The target is an ArnR1-like winged helix-turn-helix domain-containing protein from Sulfolobaceae, and the sequence used here may be just one domain of it.

Target sequence: MTETVMGRKKRTRYEIIHDILSQCENGAKKTWLMYKANLSYELTNNYINRLVEKDLITSKDGLYYLTDKGKKLLELLKEYKEKKTALDKVTAQIKEIYGED

The starting design is a minibinder of 93 residues: HENYKLSPEEREAFFRSQASVLGVTLEEFLEILKIVGKEFGFESAEEFIDMQNIAYIMIKEEAKEEGISMQEAIEEDLEYMKPYVEEYRRKNQ

Computed backbone of the complex, before any changes:
């Protein structure tokens, strides 16, 4: 519902990383990551390259998998996303009452 | 290379290859693409279909890197679509 109000909601960098890492839990091709992350070809490559460089994902037989470090980060990003959603909800309620400056 | 775009004829041939690999008609394949695009959060089926131009380039690069045919690379890439094909067939008889 909130995804389609005023078009697709912009994601923070951590939300984008969350979406990419979650696709790698069972192995993912680069094309699949581009689809799910809904990013340009160049931006998809930039994120994947950085995640590989940081040892958060690794490539084997044409698929990207989470490293142990990547699994730990994904758990934190799930918490981040939960708290971000809760914060956004409260922020929207504040704006409903206070209004815009 | 980075701005390379498929001609309409190249795109149709690519779609026919994908349909053939999945064992569906071209029309069925396009219907399934629309379903998949909505599941992946694209605003329209056309947006996801246009993304296939980039996917073609990526699959071609994979084929070269792995030393396999384009047909084989398409087969590997289409693994994600198989559950959607099965669901489509189940719902349509």
């Amino acid at each position: 519902m909130t995804e389609t109000v005023m078009g697709r909601k912009k994601r923070t960098r951590y939300e984008i990383i969350h979406d990419i890492l979650s696709q790698c839990e069972n192995g993912a091709k680069k094309t699949w990551l581009m689809y799910k992350a809904n990013l340009s070809y160049e931006l998809t490559n930039n994120y994947i390259n950085r995640l590989v460089e940081k040892d958060l994902i690794t490539s084997k037989d044409g698929l990207y998998y989470l490293t142990d470090k990547g699994k730990k980060l994904l758990e934190l990003l799930k918490e981040y996303k939960e708290k971000k959603t809760a914060l956004d909800k409260v922020t929207a309620q504040i704006k409903e009452i206070y209004g815009e400056d | 290379h980075e701005n390379y775009k498929l001609s309409p004829e190249e795109r149709e041939a690519f779609f026919r290859s994908q349909a053939s690999v999945l064992g569906v008609t071209l029309e069925e394949f396009l219907e399934i693409l629309k379903i998949v695009g909505k599941e992946f959060g694209f605003e329209s089926a056309e947006e996801f279909i246009d993304m296939q131009n980039i996917a073609y380039i990526m699959i071609k690069e994979e084929a070269k890197e792995e030393g396999i045919s384009m047909q084989e690379a398409i087969e590997e890439d289409l693994e994600y679509m198989k559950p959607y094909v099965e669901e489509y067939r189940r719902k349509n008889q």

The site centres on a helical stretch of the target that exposes K30, T31, W32, M34, Y35 and K36, with Y41 on a neighbouring helix. Around this largely hydrophobic surface lie loop residues, including R8, N26 to K29 and N38 to S40, and the strand residue L63. The binder faces it with its second, third and fourth helices and the loop between the second and third.

All structures and outcomes here are computed predictions, and none has been tested in the laboratory. Each design is made from, and compared with, the best one so far, called the reference.

In the binder's third helix, M58 rests against target K30, T31, M34 and Y41. What does M58I do? The design ranks better and becomes the reference. I58 meets the same residues, while binder D77 gains contact with target T31 and binder E62 loses its salt bridge to target K29. The contacts do not clearly explain the gain, though a less flexible side chain may fill this space at a lower cost.

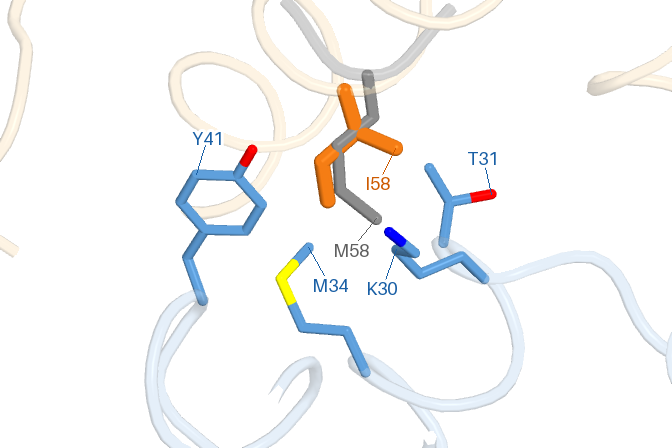
Binder substitution M58I, with the old side chain in gray, the new one in orange, and target K30, T31, M34 and Y41 in blue. These views use one predicted model apiece and draw its polar contacts as dashes; the text goes by what most predictions agree on, which may be fewer bonds.

Binder F40, in the second helix, lies against target Y35 and K36. How does F40G fare? Predicted affinity is far lower, and the reference stays. The binder can no longer be placed on the target with confidence. Glycine removes the whole aromatic side chain and tends to loosen helices, and either effect could be responsible.

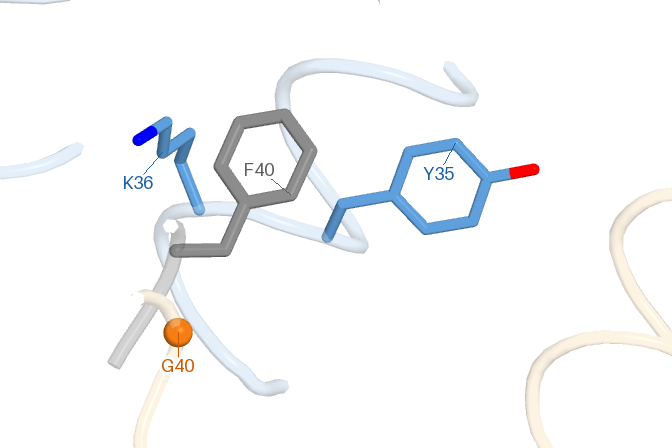
Binder substitution F40G beside target Y35 and K36.

The binder's loop residue F42 touches target Y35 and N38, and its fourth-helix residue Y80 touches target W32 and Y35. What follows from F42Y/Y80N? The modelled interface improves, and both substitutions are carried forward. Y42 keeps the old contacts and adds a hydrogen bond to the backbone of target Y35, while N80 stays on W32 but leaves Y35. Binder V36 and F40 now reach target W32, and F40 also meets target Q23. The new bond and the repacking may both help, but their effects cannot be separated.

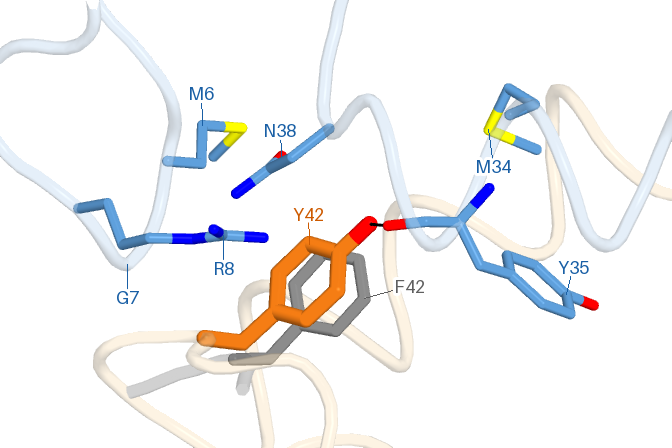
Binder substitution F42Y among target M6, G7, R8, M34, Y35 and N38.

E61, in the binder's third helix, forms a hydrogen bond with target Y41. Does shortening it through E61D matter? The design ranks about the same and is not kept. D61 still makes the bond, which suggests that either acidic side chain can reach. Hydrogen bonds also appear from binder N80 to the backbone of target G27 and K29, without a clear benefit overall.

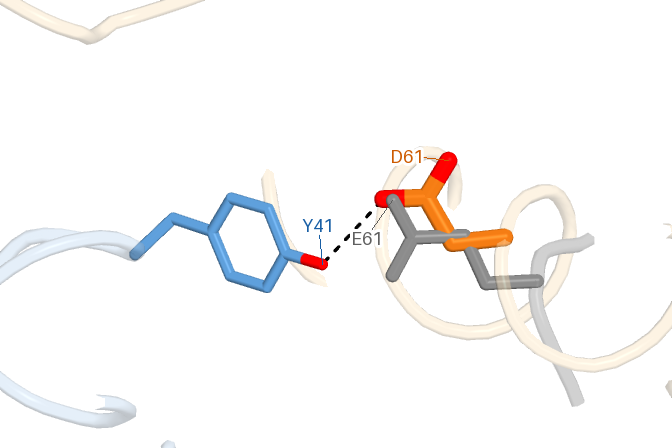
Binder substitution E61D next to target Y41.

Binder E79 sits in the fourth helix and has no lasting contact with the target. What happens with E79Y? The modelled interaction gets stronger, making this the new reference. Y79 lies against target G27 and L63 and hydrogen-bonds to the backbone of N26. Binder N80 bonds to the backbone of target G27 and touches A28, and binder A55 meets target T31. Binder E76 loses its salt bridge to target K29, and binder D77 its backbone hydrogen bond with target W32. The tyrosine probably extends the interface enough to outweigh those losses.

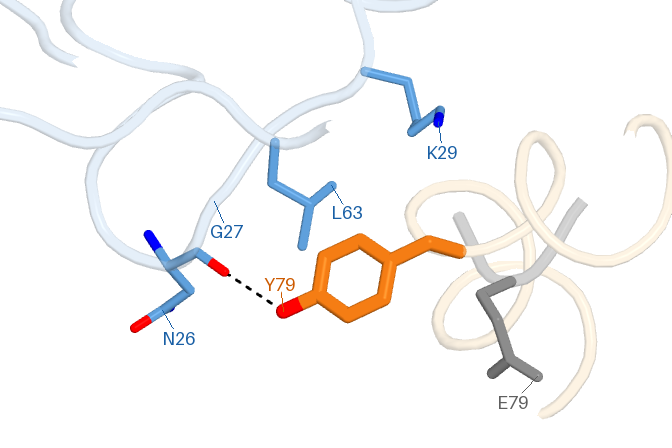
Binder substitution E79Y with target N26, G27, K29 and L63.

Near the binder's amino terminus, the loop residue E2 only grazes target Y41. What is the effect of E2N? Predicted affinity is essentially unchanged, and the reference stands. N2 makes no persistent contact, so the original charge seems to contribute little.

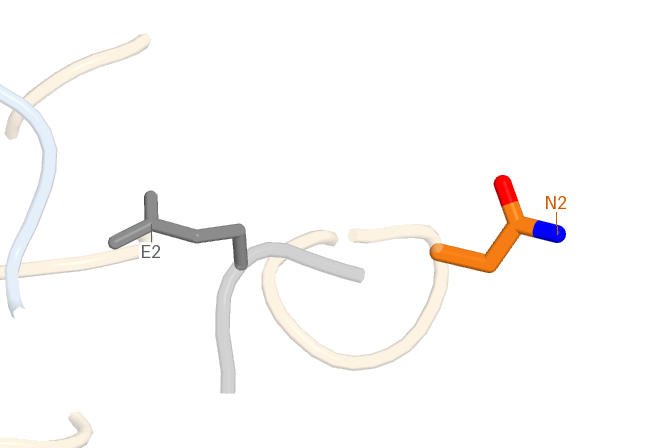
Binder substitution E2N, with the old binder laid onto the new pose and no target residue near enough to draw.

Binder Y42 sits against target Y35 and N38 and bonds to the backbone of Y35. How does Y42D compare? It ranks far worse and is dropped. D42 has only a faint contact with target N38. Aspartate is probably too short to reach the backbone, and it puts a charge where a ring used to cover the target.

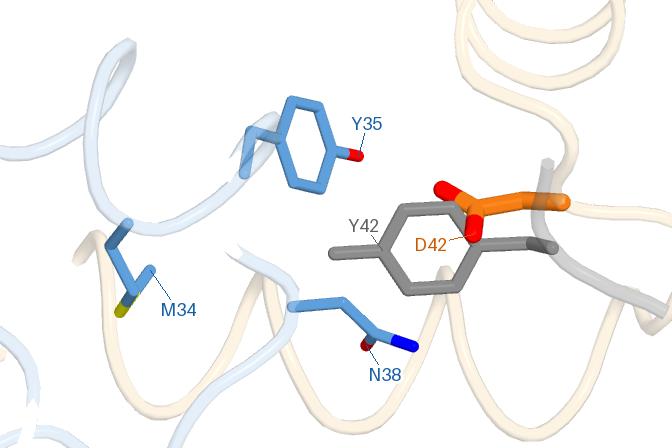
Binder substitution Y42D beside target M34, Y35 and N38.

What if the same tyrosine, with its hold on target Y35 and N38, gives way to a hydrophobic side chain in Y42I? The modelled interaction gets weaker, so Y42 stays. I42 merely brushes target Y35, and binder F48 loses contact with that residue. The setback is smaller than with aspartate, suggesting that nonpolar character helps here but cannot replace the reach of the ring and its hydroxyl.

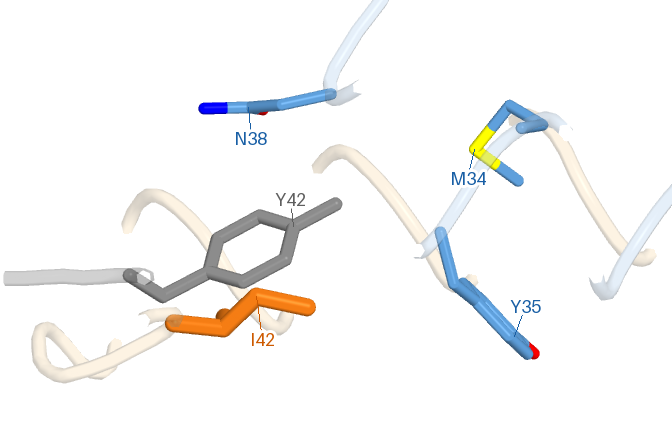
Binder substitution Y42I beside target M34, Y35 and N38.

E2Q removes the charge of binder E2, which skims target Y41, while preserving its length. Does the ranking move? It stays about level, and the substitution is not adopted. Like asparagine, glutamine finds no stable partner on the target, consistent with a position outside the working interface.

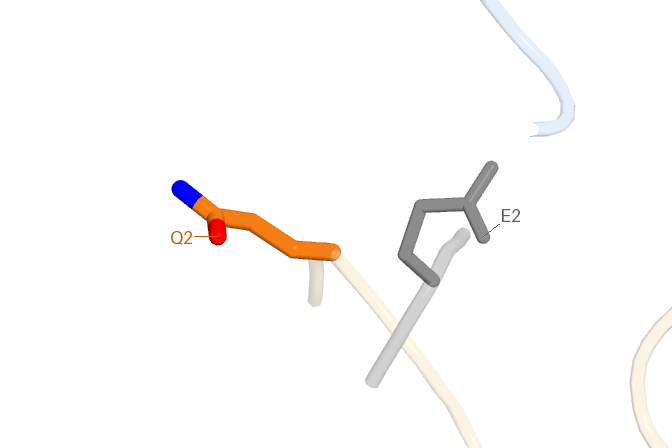
Binder substitution E2Q, with the old binder superimposed on the new pose and no target residue close enough to show.

Binder I57, in the third helix, has no regular target contact, whereas binder Y79 touches target G27 and L63 and bonds to the backbone of N26. What comes of I57V/Y79M? The modelled interface deteriorates sharply, and neither substitution is kept. Neither new residue holds a contact with the target, and binder N80 leaves target A28. The links from binder E76 to target K29 and from binder D77 to target W32 return but do not compensate. Losing the tyrosine's contacts is a plausible cause, although a contribution from I57V cannot be excluded.

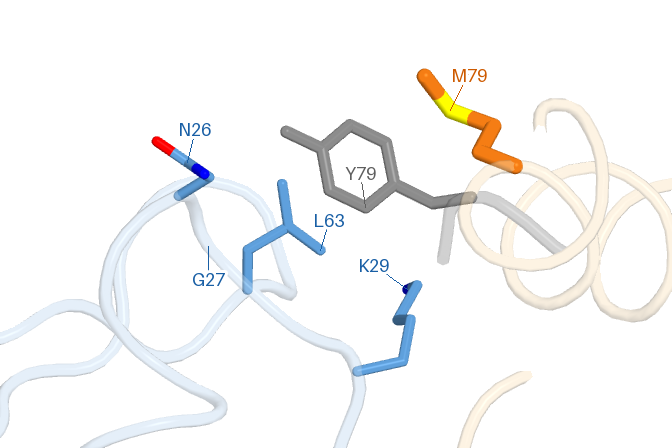
Binder substitution Y79M with target N26, G27, K29 and L63.

In the reference, binder F40 contacts target Q23, W32, Y35 and K36 and has a backbone hydrogen bond with R8, which binder G41 just brushes. Where does F40H/G41A leave the design? Its predicted affinity is much lower, and the reference is retained. H40 still meets target W32, Y35 and K36 but not Q23 or R8, and A41 has no lasting contact. Binder Y79 and N80 also lose their packing against target G27 and A28, respectively. The smaller, more polar histidine may suit this aromatic patch poorly, or alanine may restrict a loop that needs glycine's flexibility.

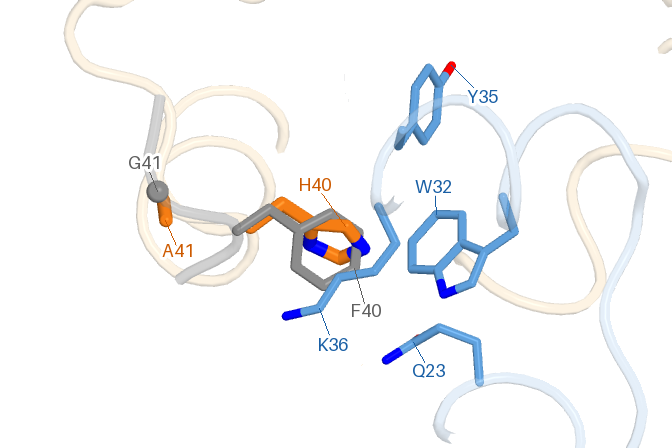
Binder substitutions F40H/G41A near target Q23, W32, Y35 and K36.

E76, in the binder's fourth helix, now makes only a glancing contact with target K29. What does E76D change? The modelled interaction is about as strong as before, and E76 stays. D76 is just as loosely associated with the lysine, so side-chain length appears to matter little here.

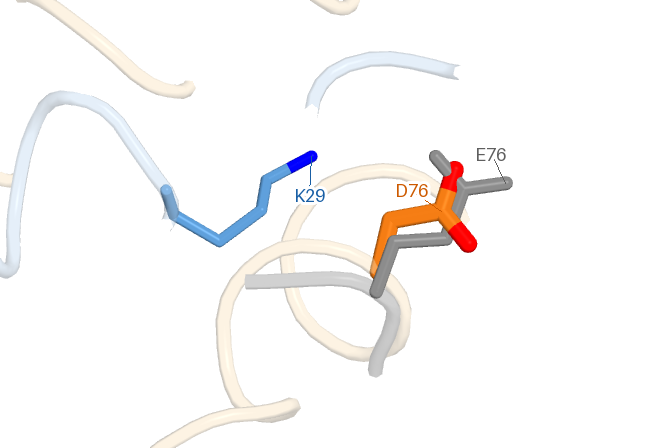
Binder substitution E76D next to target K29.

Binder N80 hydrogen-bonds to the backbone of target G27 and K29 and lies against A28 and W32. How does the interface respond to N80M? The design ranks worse and is set aside. M80 keeps the packing but loses the hydrogen bonds. Binder Y79 also lets go of target N26 and G27, and binder A55 of target T31. Salt bridges form from binder E66 and E76 to target K29, and binder D77 regains its backbone bond with target W32. Asparagine's amide probably anchors the helix to the target loop in a way these gains cannot replace.

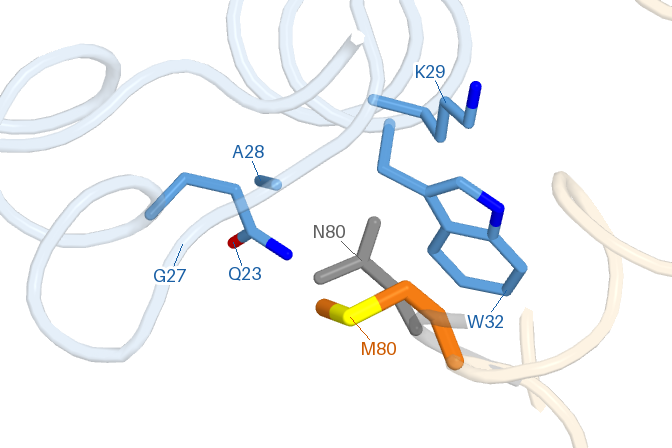
Binder substitution N80M among target Q23, G27, A28, K29 and W32.

The binder's loop residue E43 hardly reaches target G7 and R8, while its Y79 engages target N26, G27 and L63. What is the result of E43I/Y79I? Predicted affinity holds about steady, and the reference is unchanged. I43 settles against target G7 and R8, whereas I79 retains only the contact with L63. A gain at one position may offset a loss at the other, or isoleucine may simply be adequate at position 79.

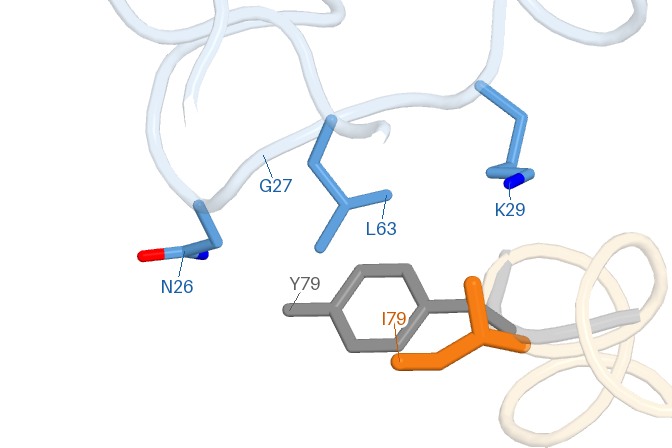
Binder substitution Y79I with target N26, G27, K29 and L63.

M51, in the binder's third helix, sits against target M6, M34 and Y35. What happens when M51K puts a charge there? Predicted affinity is higher, and the design becomes the reference. K51 gives up target M6 but keeps M34 and Y35, adds contact with N38, and hydrogen-bonds to N38 and the backbone of L39. Binder I54 gains target S40, while binder F40 loses target Q23. Lysine's carbon chain likely stands in for methionine while its amino group reaches polar partners at the edge of the patch.

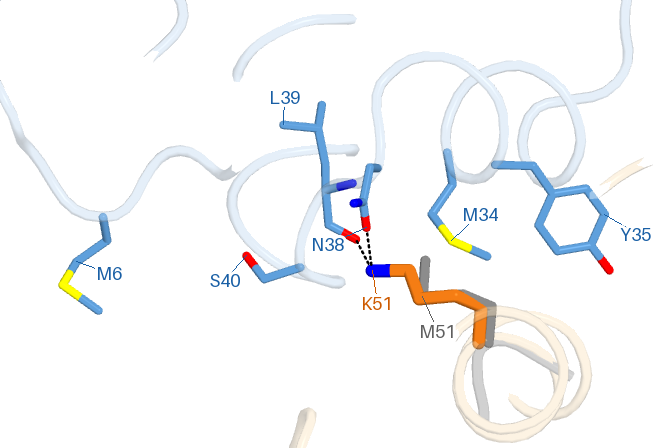
Binder substitution M51K among target M6, M34, Y35, N38, L39 and S40.

Binder E47, also in the third helix, forms a salt bridge with target R8. How does E47A fare? It ranks about level with the reference and is not taken up. A47 has no sustained target contact, so the bridge seems to be worth little, as is common for charge pairs exposed to water.

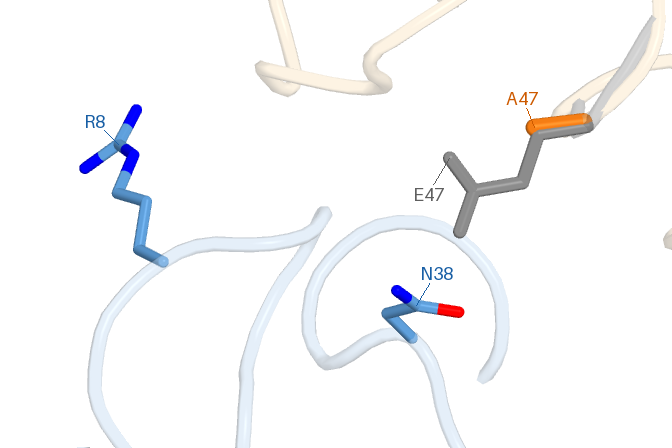
Binder substitution E47A with target R8 and N38.

The best design overall carries F42Y/M51K/M58I/E79Y/Y80N. It ranks far better than the starting design, and its interface is predicted with confidence.

Final sequence: HENYKLSPEEREAFFRSQASVLGVTLEEFLEILKIVGKEFGYESAEEFIDKQNIAYIIIKEEAKEEGISMQEAIEEDLYNMKPYVEEYRRKNQ

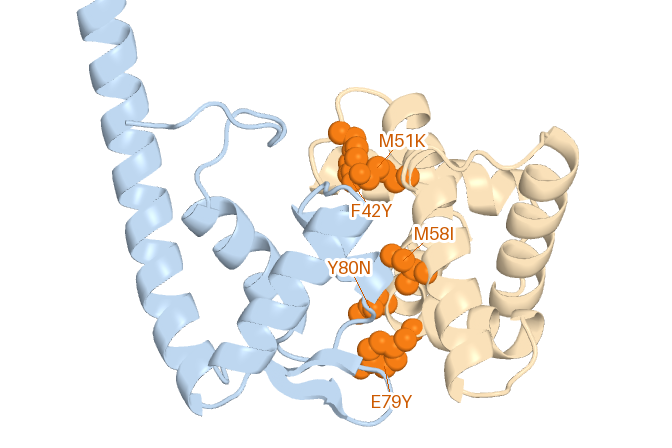
The whole final complex, with the target in pale blue, the binder in pale orange, and the side chains that differ from the start as orange spheres.

The predictions favor a binder that covers the target's T31, W32, M34, Y35 and Y41 with nonpolar side chains and hydrogen-bonds to the backbone around them. In the centre, that means phenylalanine at binder position 40, against target W32 and Y35, and isoleucine at binder position 58. Binder V36, F48, I54, A55, M81 and Y84 add to this cover, though their importance is untested.

Around the centre, the favored binder residues combine packing with hydrogen bonding: tyrosine at 42 for target Y35, lysine at 51 for target N38 and L39, and asparagine at 80 for the target's G27 to K29 loop. Binder position 79 does well with a side chain that reaches target L63, with tyrosine the best supported and isoleucine tolerated alongside E43I. The substitutions tried at binder positions 2, 47, 61 and 76 make little difference, and salt bridges to target R8 or K29 appear dispensable.

The predictions argue against glycine at binder position 40, aspartate or isoleucine at 42 and methionine at 80, and against the pairs F40H/G41A and I57V/Y79M.